# Fitting a helical minibinder to the ribonuclease P protein

Target, the ribonuclease P protein component from Ectothiorhodospiraceae: MPVFAPDRLIGLNDQGFPRHVRLVQASDYQRVFKDAHRVSQPPFTGLWVPSPTEGPRLGMAVAKKNVRQATQRNRIKRLIRESFRRHRSGMASMDMVIMCKPGAQRFNNADLHQALERLWKRMSSQCEKSLSS

Starting binder, 80 residues: PTEEERREREEMARGLRENVRLIMKYASDYLEQERRKLEEEAPGDPEARREFEELREDVEDFKAEIRGEYRPAIRRVLNQ

A model of the two together, with the target as the first chain:
Amino acid sequence: MPVFAPDRLIGLNDQGFPRHVRLVQASDYQRVFKDAHRVSQPPFTGLWVPSPTEGPRLGMAVAKKNVRQATQRNRIKRLIRESFRRHRSGMASMDMVIMCKPGAQRFNNADLHQALERLWKRMSSQCEKSLSS
Amino acid sequence: PTEEERREREEMARGLRENVRLIMKYASDYLEQERRKLEEEAPGDPEARREFEELREDVEDFKAEIRGEYRPAIRRVLNQ
């Protein structure tokens, strides 16, 4: 059976993400942008909403104007994906868009990982409180 | 490529373009909503304005990244 072709085509920028954990369709982003909560955790900004799915889902943006070298953009995207994969079983079910600020490439891997851990915890804690009604 | 394959590729490319168009719209609508909240809840507050401008830059960067992901994907679908 042919799998969801649009998802496969745009998923070419990041490998190792099952479709169920990625934001791909416009309707996925519509839900986030409609009522997003924002968390700033330098060098990241996270937008999140509660997700109707059984677990968290991720979209990310590392813009060329913020991180000029492609190798650095790929490094940062990999770190976000790896950190998400490691922590997602303990997260609330959120749809998230993670954005990267200028200068993120100057953070070493340990600092980026630490910032991401704090980011996930802050968003998840907020989401858990909102879901309690 | 066969005529049916060409038609399928064109249809897929249209879907990708429409998906991008809608994502751009939703991101822009979000910024406008946040701009209205700024003007209504904190008019003249320089720190609130600074926070909005940072958000605006982040969202515009997101839009550019989405375009950058979809442009080559659309090209691959339409061309060899």

The binder lays two helices across the target. In the middle of the site, target Tyr29, Phe33, Ala61, Val97 and Met99 form a hydrophobic patch. A loop carrying Pro6, Leu9 and Ile10 lies to one side, while Arg38, Lys65, Lys77 and Lys101 make a basic rim.

All structures and changes in binding described here come from computation, not measurement. Each mutant is made from, and compared with, the template, meaning the best design so far. Mutations always refer to the binder.

## The central patch

Mutant 1. Binder Ile23 touches target Ala26 and Tyr29, and binder Phe62 rests against the whole hydrophobic patch. What does I23L + F62W do?

Prediction: The pair is predicted to be neutral, and the template stays. Leu23 keeps the same partners, and Trp62 keeps all but target Val97. Binder Leu16 and Val77 lose target Leu9. The patch seems to accept a larger ring, although neither mutation is tested alone.

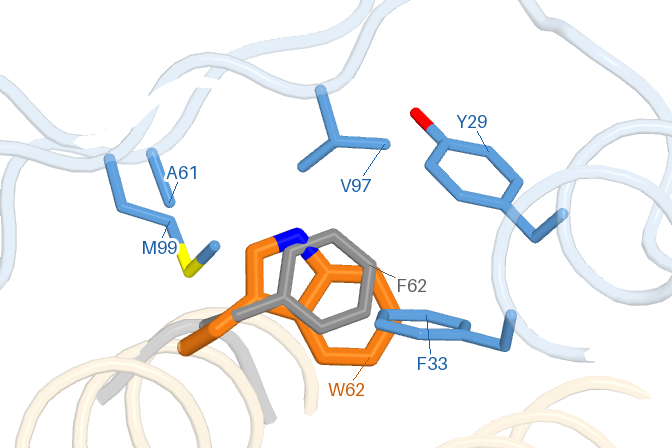
F62W among target Tyr29, Phe33, Ala61, Val97 and Met99, with the old side chain gray, the new one orange and target residues blue. The close-ups each come from a single predicted structure, whose polar contacts are dashed; some don't hold up in repeat predictions, and the text doesn't count them.

Mutant 2. F62Y adds a hydroxyl to the binder ring that sits on this same patch. How does it fare?

Prediction: Computed binding goes down, so Phe62 stays. Tyr62 cannot be placed reliably, which leaves the reason uncertain, but burying a hydroxyl among nonpolar groups may be costly.

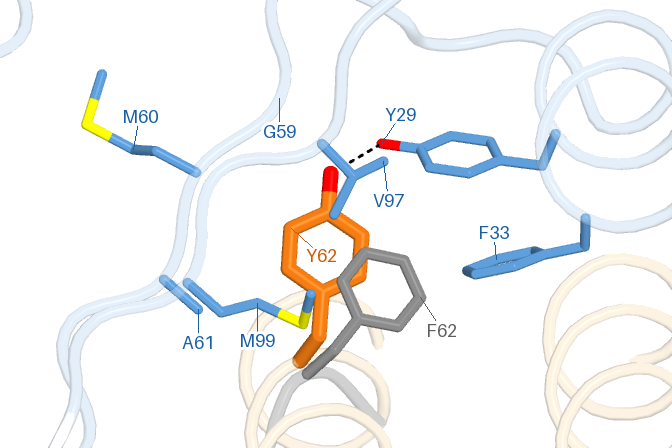
F62Y with nearby target residues, including Tyr29, Phe33, Val97 and Met99.

## The loop and the rim

Mutant 3. Binder Tyr70, on the second helix, leans on target Ile10. What follows from Y70H?

Prediction: This mutant is expected to be a stronger binder and becomes the template. His70 has no persistent target partner, and the backbone hydrogen bond from binder Glu51 to target Arg38 disappears. The contacts do not explain the gain.

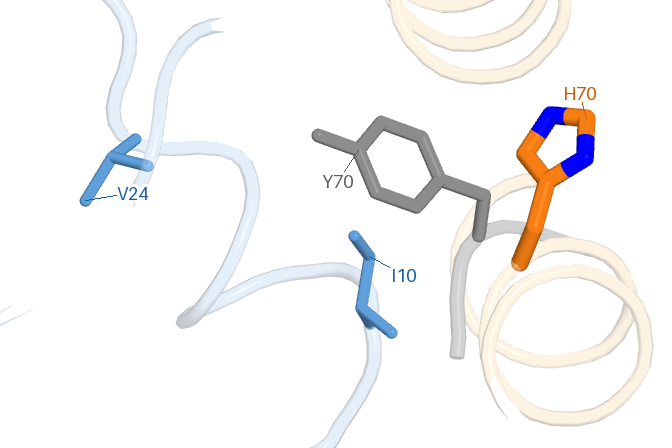
Y70H near target Ile10 and Val24.

Mutant 4. Binder Asp58 hydrogen-bonds to target Thr45, touches Met99 and forms a salt bridge with Lys101. What is the effect of D58L?

Prediction: D58L is expected to enhance affinity and is carried forward. Leu58 lies against the same residues. Target Arg38 gains a hydrogen bond from binder Tyr30 and a salt bridge with binder Glu34, while binder Tyr26 leaves target Phe33. Methionine, the threonine methyl and the lysine carbon chain offer a greasy surface, which leucine can probably cover without the cost of stripping water from a carboxylate.

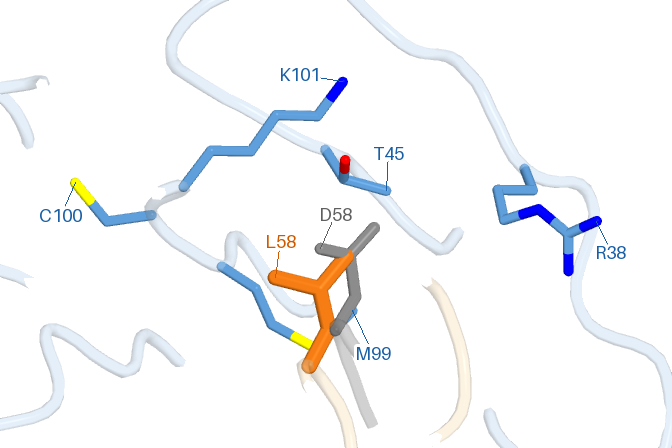
D58L with target Arg38, Thr45, Met99, Cys100 and Lys101.

Mutant 5. On the first helix, binder Tyr26 contacts target Ala26 and Gln30, while binder Gln33 grazes target Phe33 and Lys34. How does Y26A + Q33R compare?

Prediction: It ranks about the same and is not kept. The new alanine meets target Gln30 and Phe33. Binder Arg33 lies along target Lys34 and hydrogen-bonds to the backbone of Phe33 and Lys34. Either both mutations matter little, or one offsets the other.

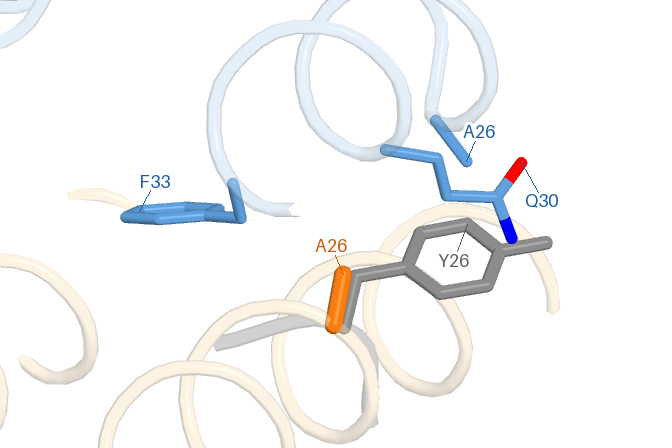
Y26A beside target Ala26, Gln30 and Phe33.

Mutant 6. Binder Glu57 only just reaches target Lys65. What happens when E57D shortens it?

Prediction: Computed binding is essentially unchanged, and Glu57 stays. Asp57 makes no lasting target contact, but there was probably little to lose.

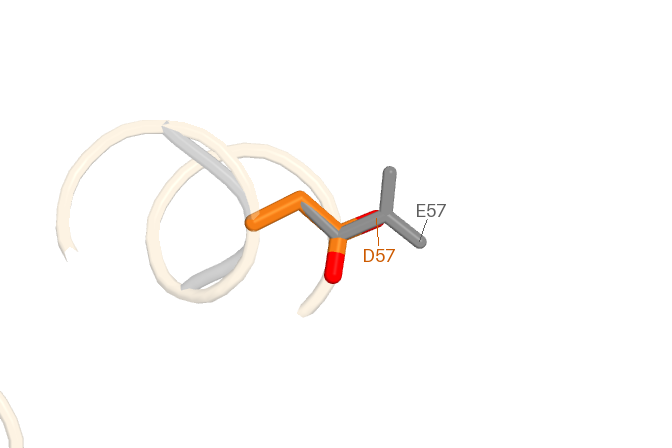
E57D, with the old binder laid onto the new pose and no target residue near enough to draw.

Mutant 7. Binder Asp61 touches target Ala63, pairs with Lys65 and hydrogen-bonds to Asn66. Binder Ile66 brushes target Tyr29. Where does D61G + I66Q rank?

Prediction: It ranks better, and both mutations enter the template. Gly61 only skims target Ala63 and Lys65, and Gln66 remains at the fringe of Tyr29. The aspartate's polar bonds may not have repaid its loss of water, but the contacts offer no clear explanation, and neither mutation can be credited alone.

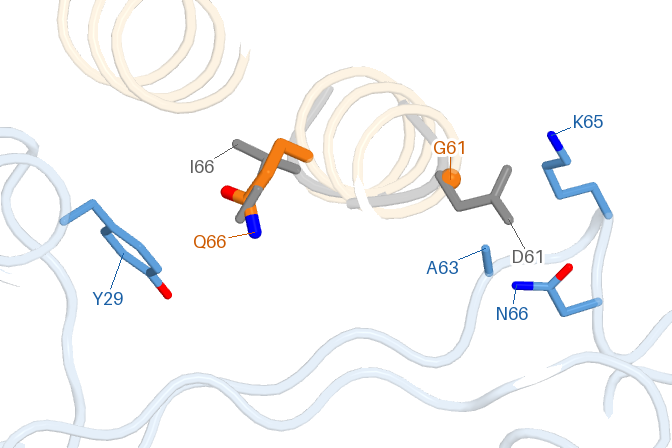
D61G + I66Q with target Tyr29, Ala63, Lys65 and Asn66.

Mutant 8. Binder Pro72 sits within the second helix and has no regular contact with the target. Does P72A matter?

Prediction: P72A is predicted to be beneficial and is adopted. Ala72 has no regular partner either, but binder Leu16 gains target Pro6 and Ile10, and binder His70 reaches Ile10. A salt bridge between binder Glu69 and target Lys77 is lost. Proline lacks the amide hydrogen that helical bonding needs, so alanine may regularize the helix and seat the binder better on the loop.

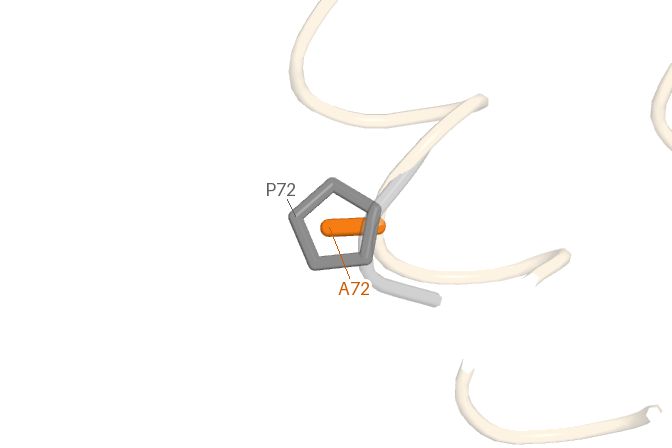
P72A, with the old binder superimposed on the new pose and no target residue in drawing range.

## Around target Tyr29 and Phe33

Mutant 9. In the present template, binder Phe62 contacts target Tyr29, Phe33, Ala61 and Val97. What does F62Y do in this setting?

Prediction: The mutant is expected to be a far weaker binder and is set aside. Tyr62 hydrogen-bonds to target Tyr29 and adds Gly59, Met60 and Met99, but loses Phe33. Binder Tyr30 also loses its bond to target Arg38. Since tryptophan is tolerated in mutant 1, the hydroxyl is a likelier cause than size: a new hydrogen bond need not pay for burying a polar group.

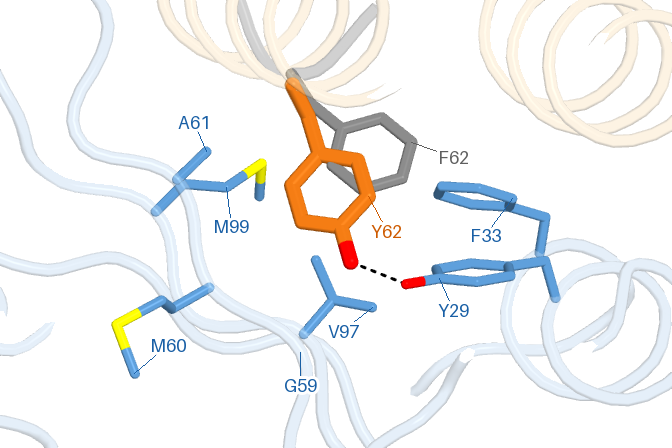
F62Y amid target Tyr29, Phe33, Gly59, Met60, Ala61, Val97 and Met99.

Mutant 10. Binder Tyr26 still rests on target Ala26 and Gln30. What about Y26P?

Prediction: Y26P is expected to reduce affinity, so Tyr26 remains. Pro26 touches target Gln30 and Phe33, while binder Leu22 leaves target Ala26 and binder Tyr30 loses its bond to target Arg38. Alanine has the same partners in mutant 5 with no net penalty, albeit alongside Q33R, which suggests that proline distorts the helix.

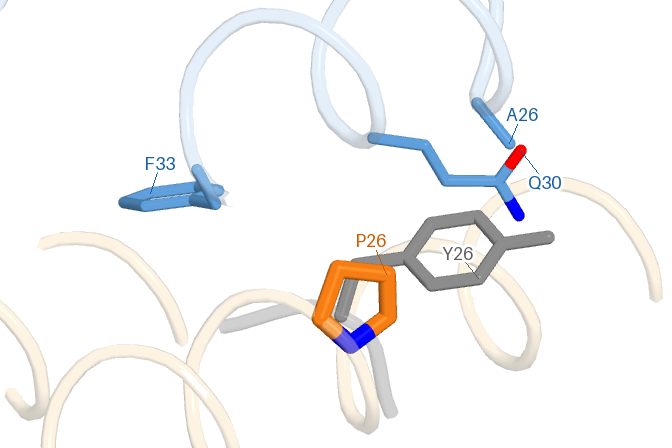
Y26P beside target Ala26, Gln30 and Phe33.

## Along the binder's second helix

Mutant 11. Binder Glu57 now forms a salt bridge with target Lys65. How does E57D fare here?

Prediction: It is again predicted to be neutral and is not adopted. A backbone hydrogen bond from Asp57 to target Lys65 replaces the salt bridge, so this charge pair at the edge is probably worth little.

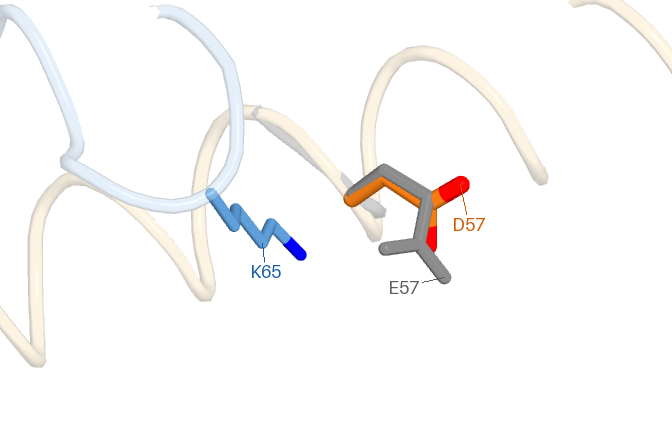
E57D next to target Lys65.

Mutant 12. Binder Ala73 sits against target Leu9. What comes of introducing a long, charged side chain with A73K?

Prediction: Computed binding holds level, and the template is unchanged. Lys73 finds no stable partner. Binder Leu16 loses target Pro6 and Ile10, and binder His70 loses Ile10. These are the contacts that appear with P72A, so they may not be the source of that gain.

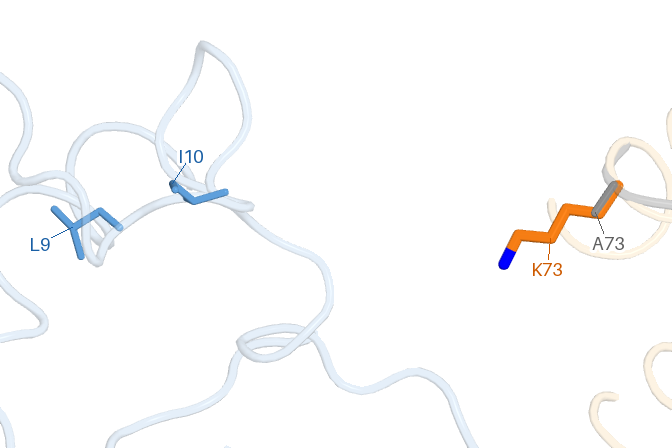
A73K near target Leu9 and Ile10.

Mutant 13. What if that alanine, next to target Leu9, becomes a branched hydrophobic residue through A73I?

Prediction: This mutant ranks alongside the template, and Ala73 stays. Ile73 reaches target Leu9 and Ile10, but binder Leu16 and His70 give up the same contacts as with lysine. Extra bulk here appears to rearrange the packing at the loop without improving it.

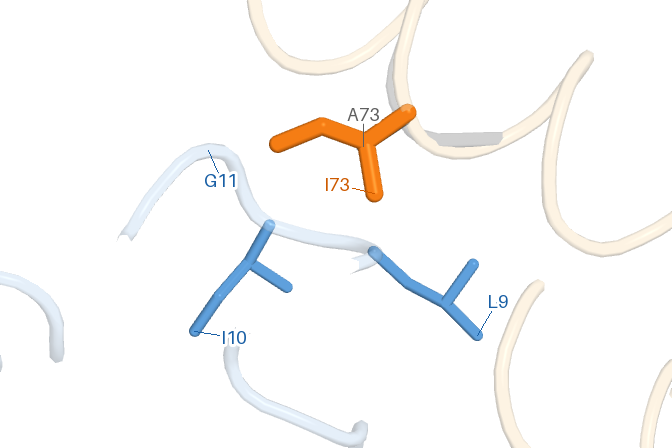
A73I with target Leu9, Ile10 and Gly11.

Mutant 14. Binder Leu58 covers target Thr45, Met99 and Lys101. What does L58M change?

Prediction: Affinity is expected to stay about the same, so Leu58 is retained. Met58 keeps those partners and adds target Cys100, while binder Val59 gains target Met99. Nonpolar character seems to matter more here than exact shape.

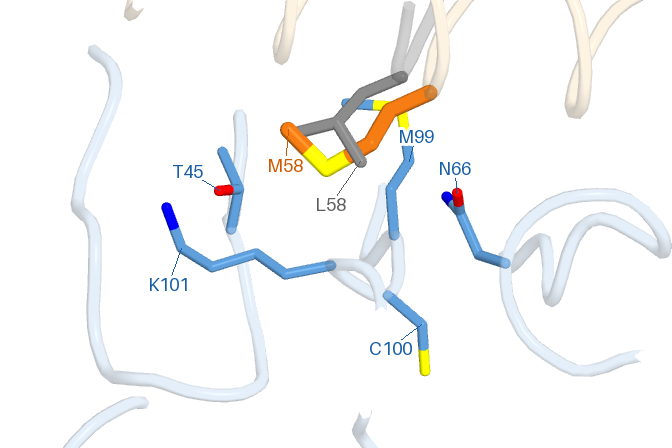
L58M with target Thr45, Asn66, Met99, Cys100 and Lys101.

Mutant 15. Binder Glu69 makes glancing contact with target Ile10. What is the result of removing its charge with E69A?

Prediction: The mutation is predicted to be neutral and is left out. Ala69 is just as marginal, although binder Asn19 picks up target Phe4. The glutamate apparently contributes little.

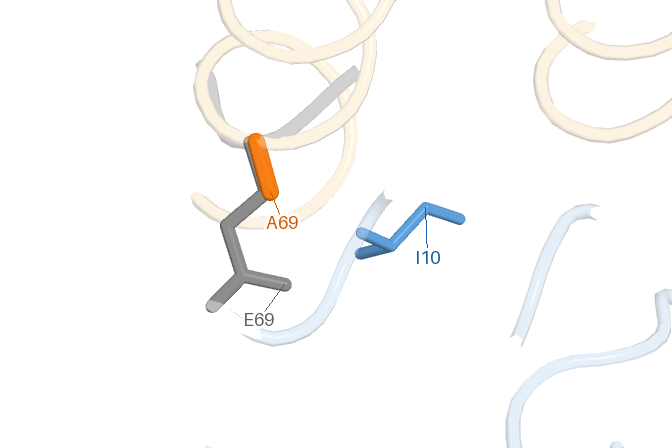
E69A near target Ile10.

Mutant 16. Binder Gln66 lightly touches target Tyr29. How does Q66Y compare with the template?

Prediction: Q66Y is predicted to be deleterious, and Gln66 stays. Tyr66 presses against target Tyr29, and binder Glu69 regains its salt bridge with target Lys77. However, binder Glu65 loses target Ala61 and its hydrogen bond to the Val62 backbone, and binder Leu16 loses target Pro6. The ring may act as a wedge, lifting its neighbors away.

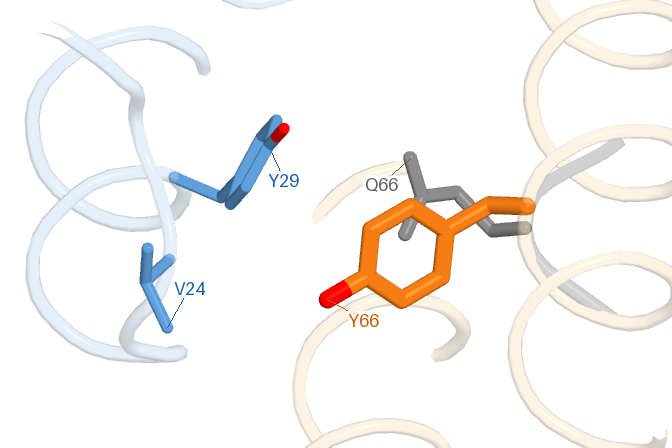
Q66Y beside target Val24 and Tyr29.

## The whole interface

The best design is mutant 8, which carries D58L + D61G + I66Q + Y70H + P72A. It is expected to be a far stronger binder than the starting design, and its interface is modelled with confidence.

Final binder: PTEEERREREEMARGLRENVRLIMKYASDYLEQERRKLEEEAPGDPEARREFEELRELVEGFKAEQRGEHRAAIRRVLNQ

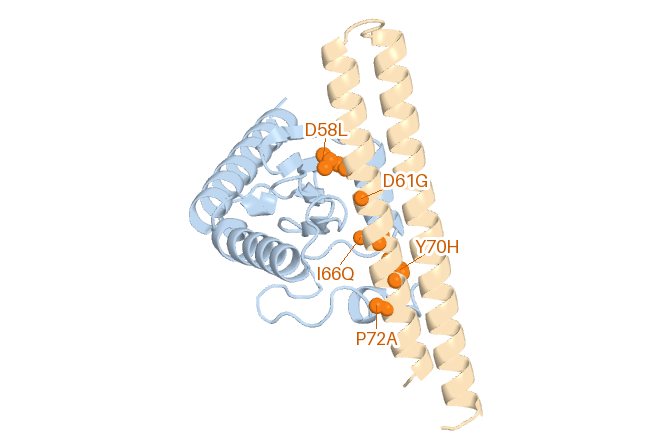
The final complex, with the target pale blue, the binder pale orange and side chains that differ from the start as orange spheres.

The predictions favor a nonpolar center on the binder: phenylalanine, or possibly tryptophan, at 62 against target Tyr29 and Phe33, and leucine or methionine at 58 beside target Met99. They also favor histidine over tyrosine at 70, alanine over proline at 72, and Gly61 together with Gln66.

Several positions that are never varied also carry the modelled interface. Binder Met12, Leu16 and Val77 cover target Leu9, and binder Ala27 and Tyr30 meet target Phe33. Binder Asn19 hydrogen-bonds to the target backbone at Val24 and Ala26, while binder Glu34, Glu54 and Glu65 pair with target Arg38, Lys101 and Lys77, respectively.

Binder positions 57, 69 and 73 tolerate the substitutions tried. The predictions argue against a tyrosine hydroxyl at 62, a bulky ring at 66 and proline within either helix, and they show that added contacts alone do not ensure better computed binding.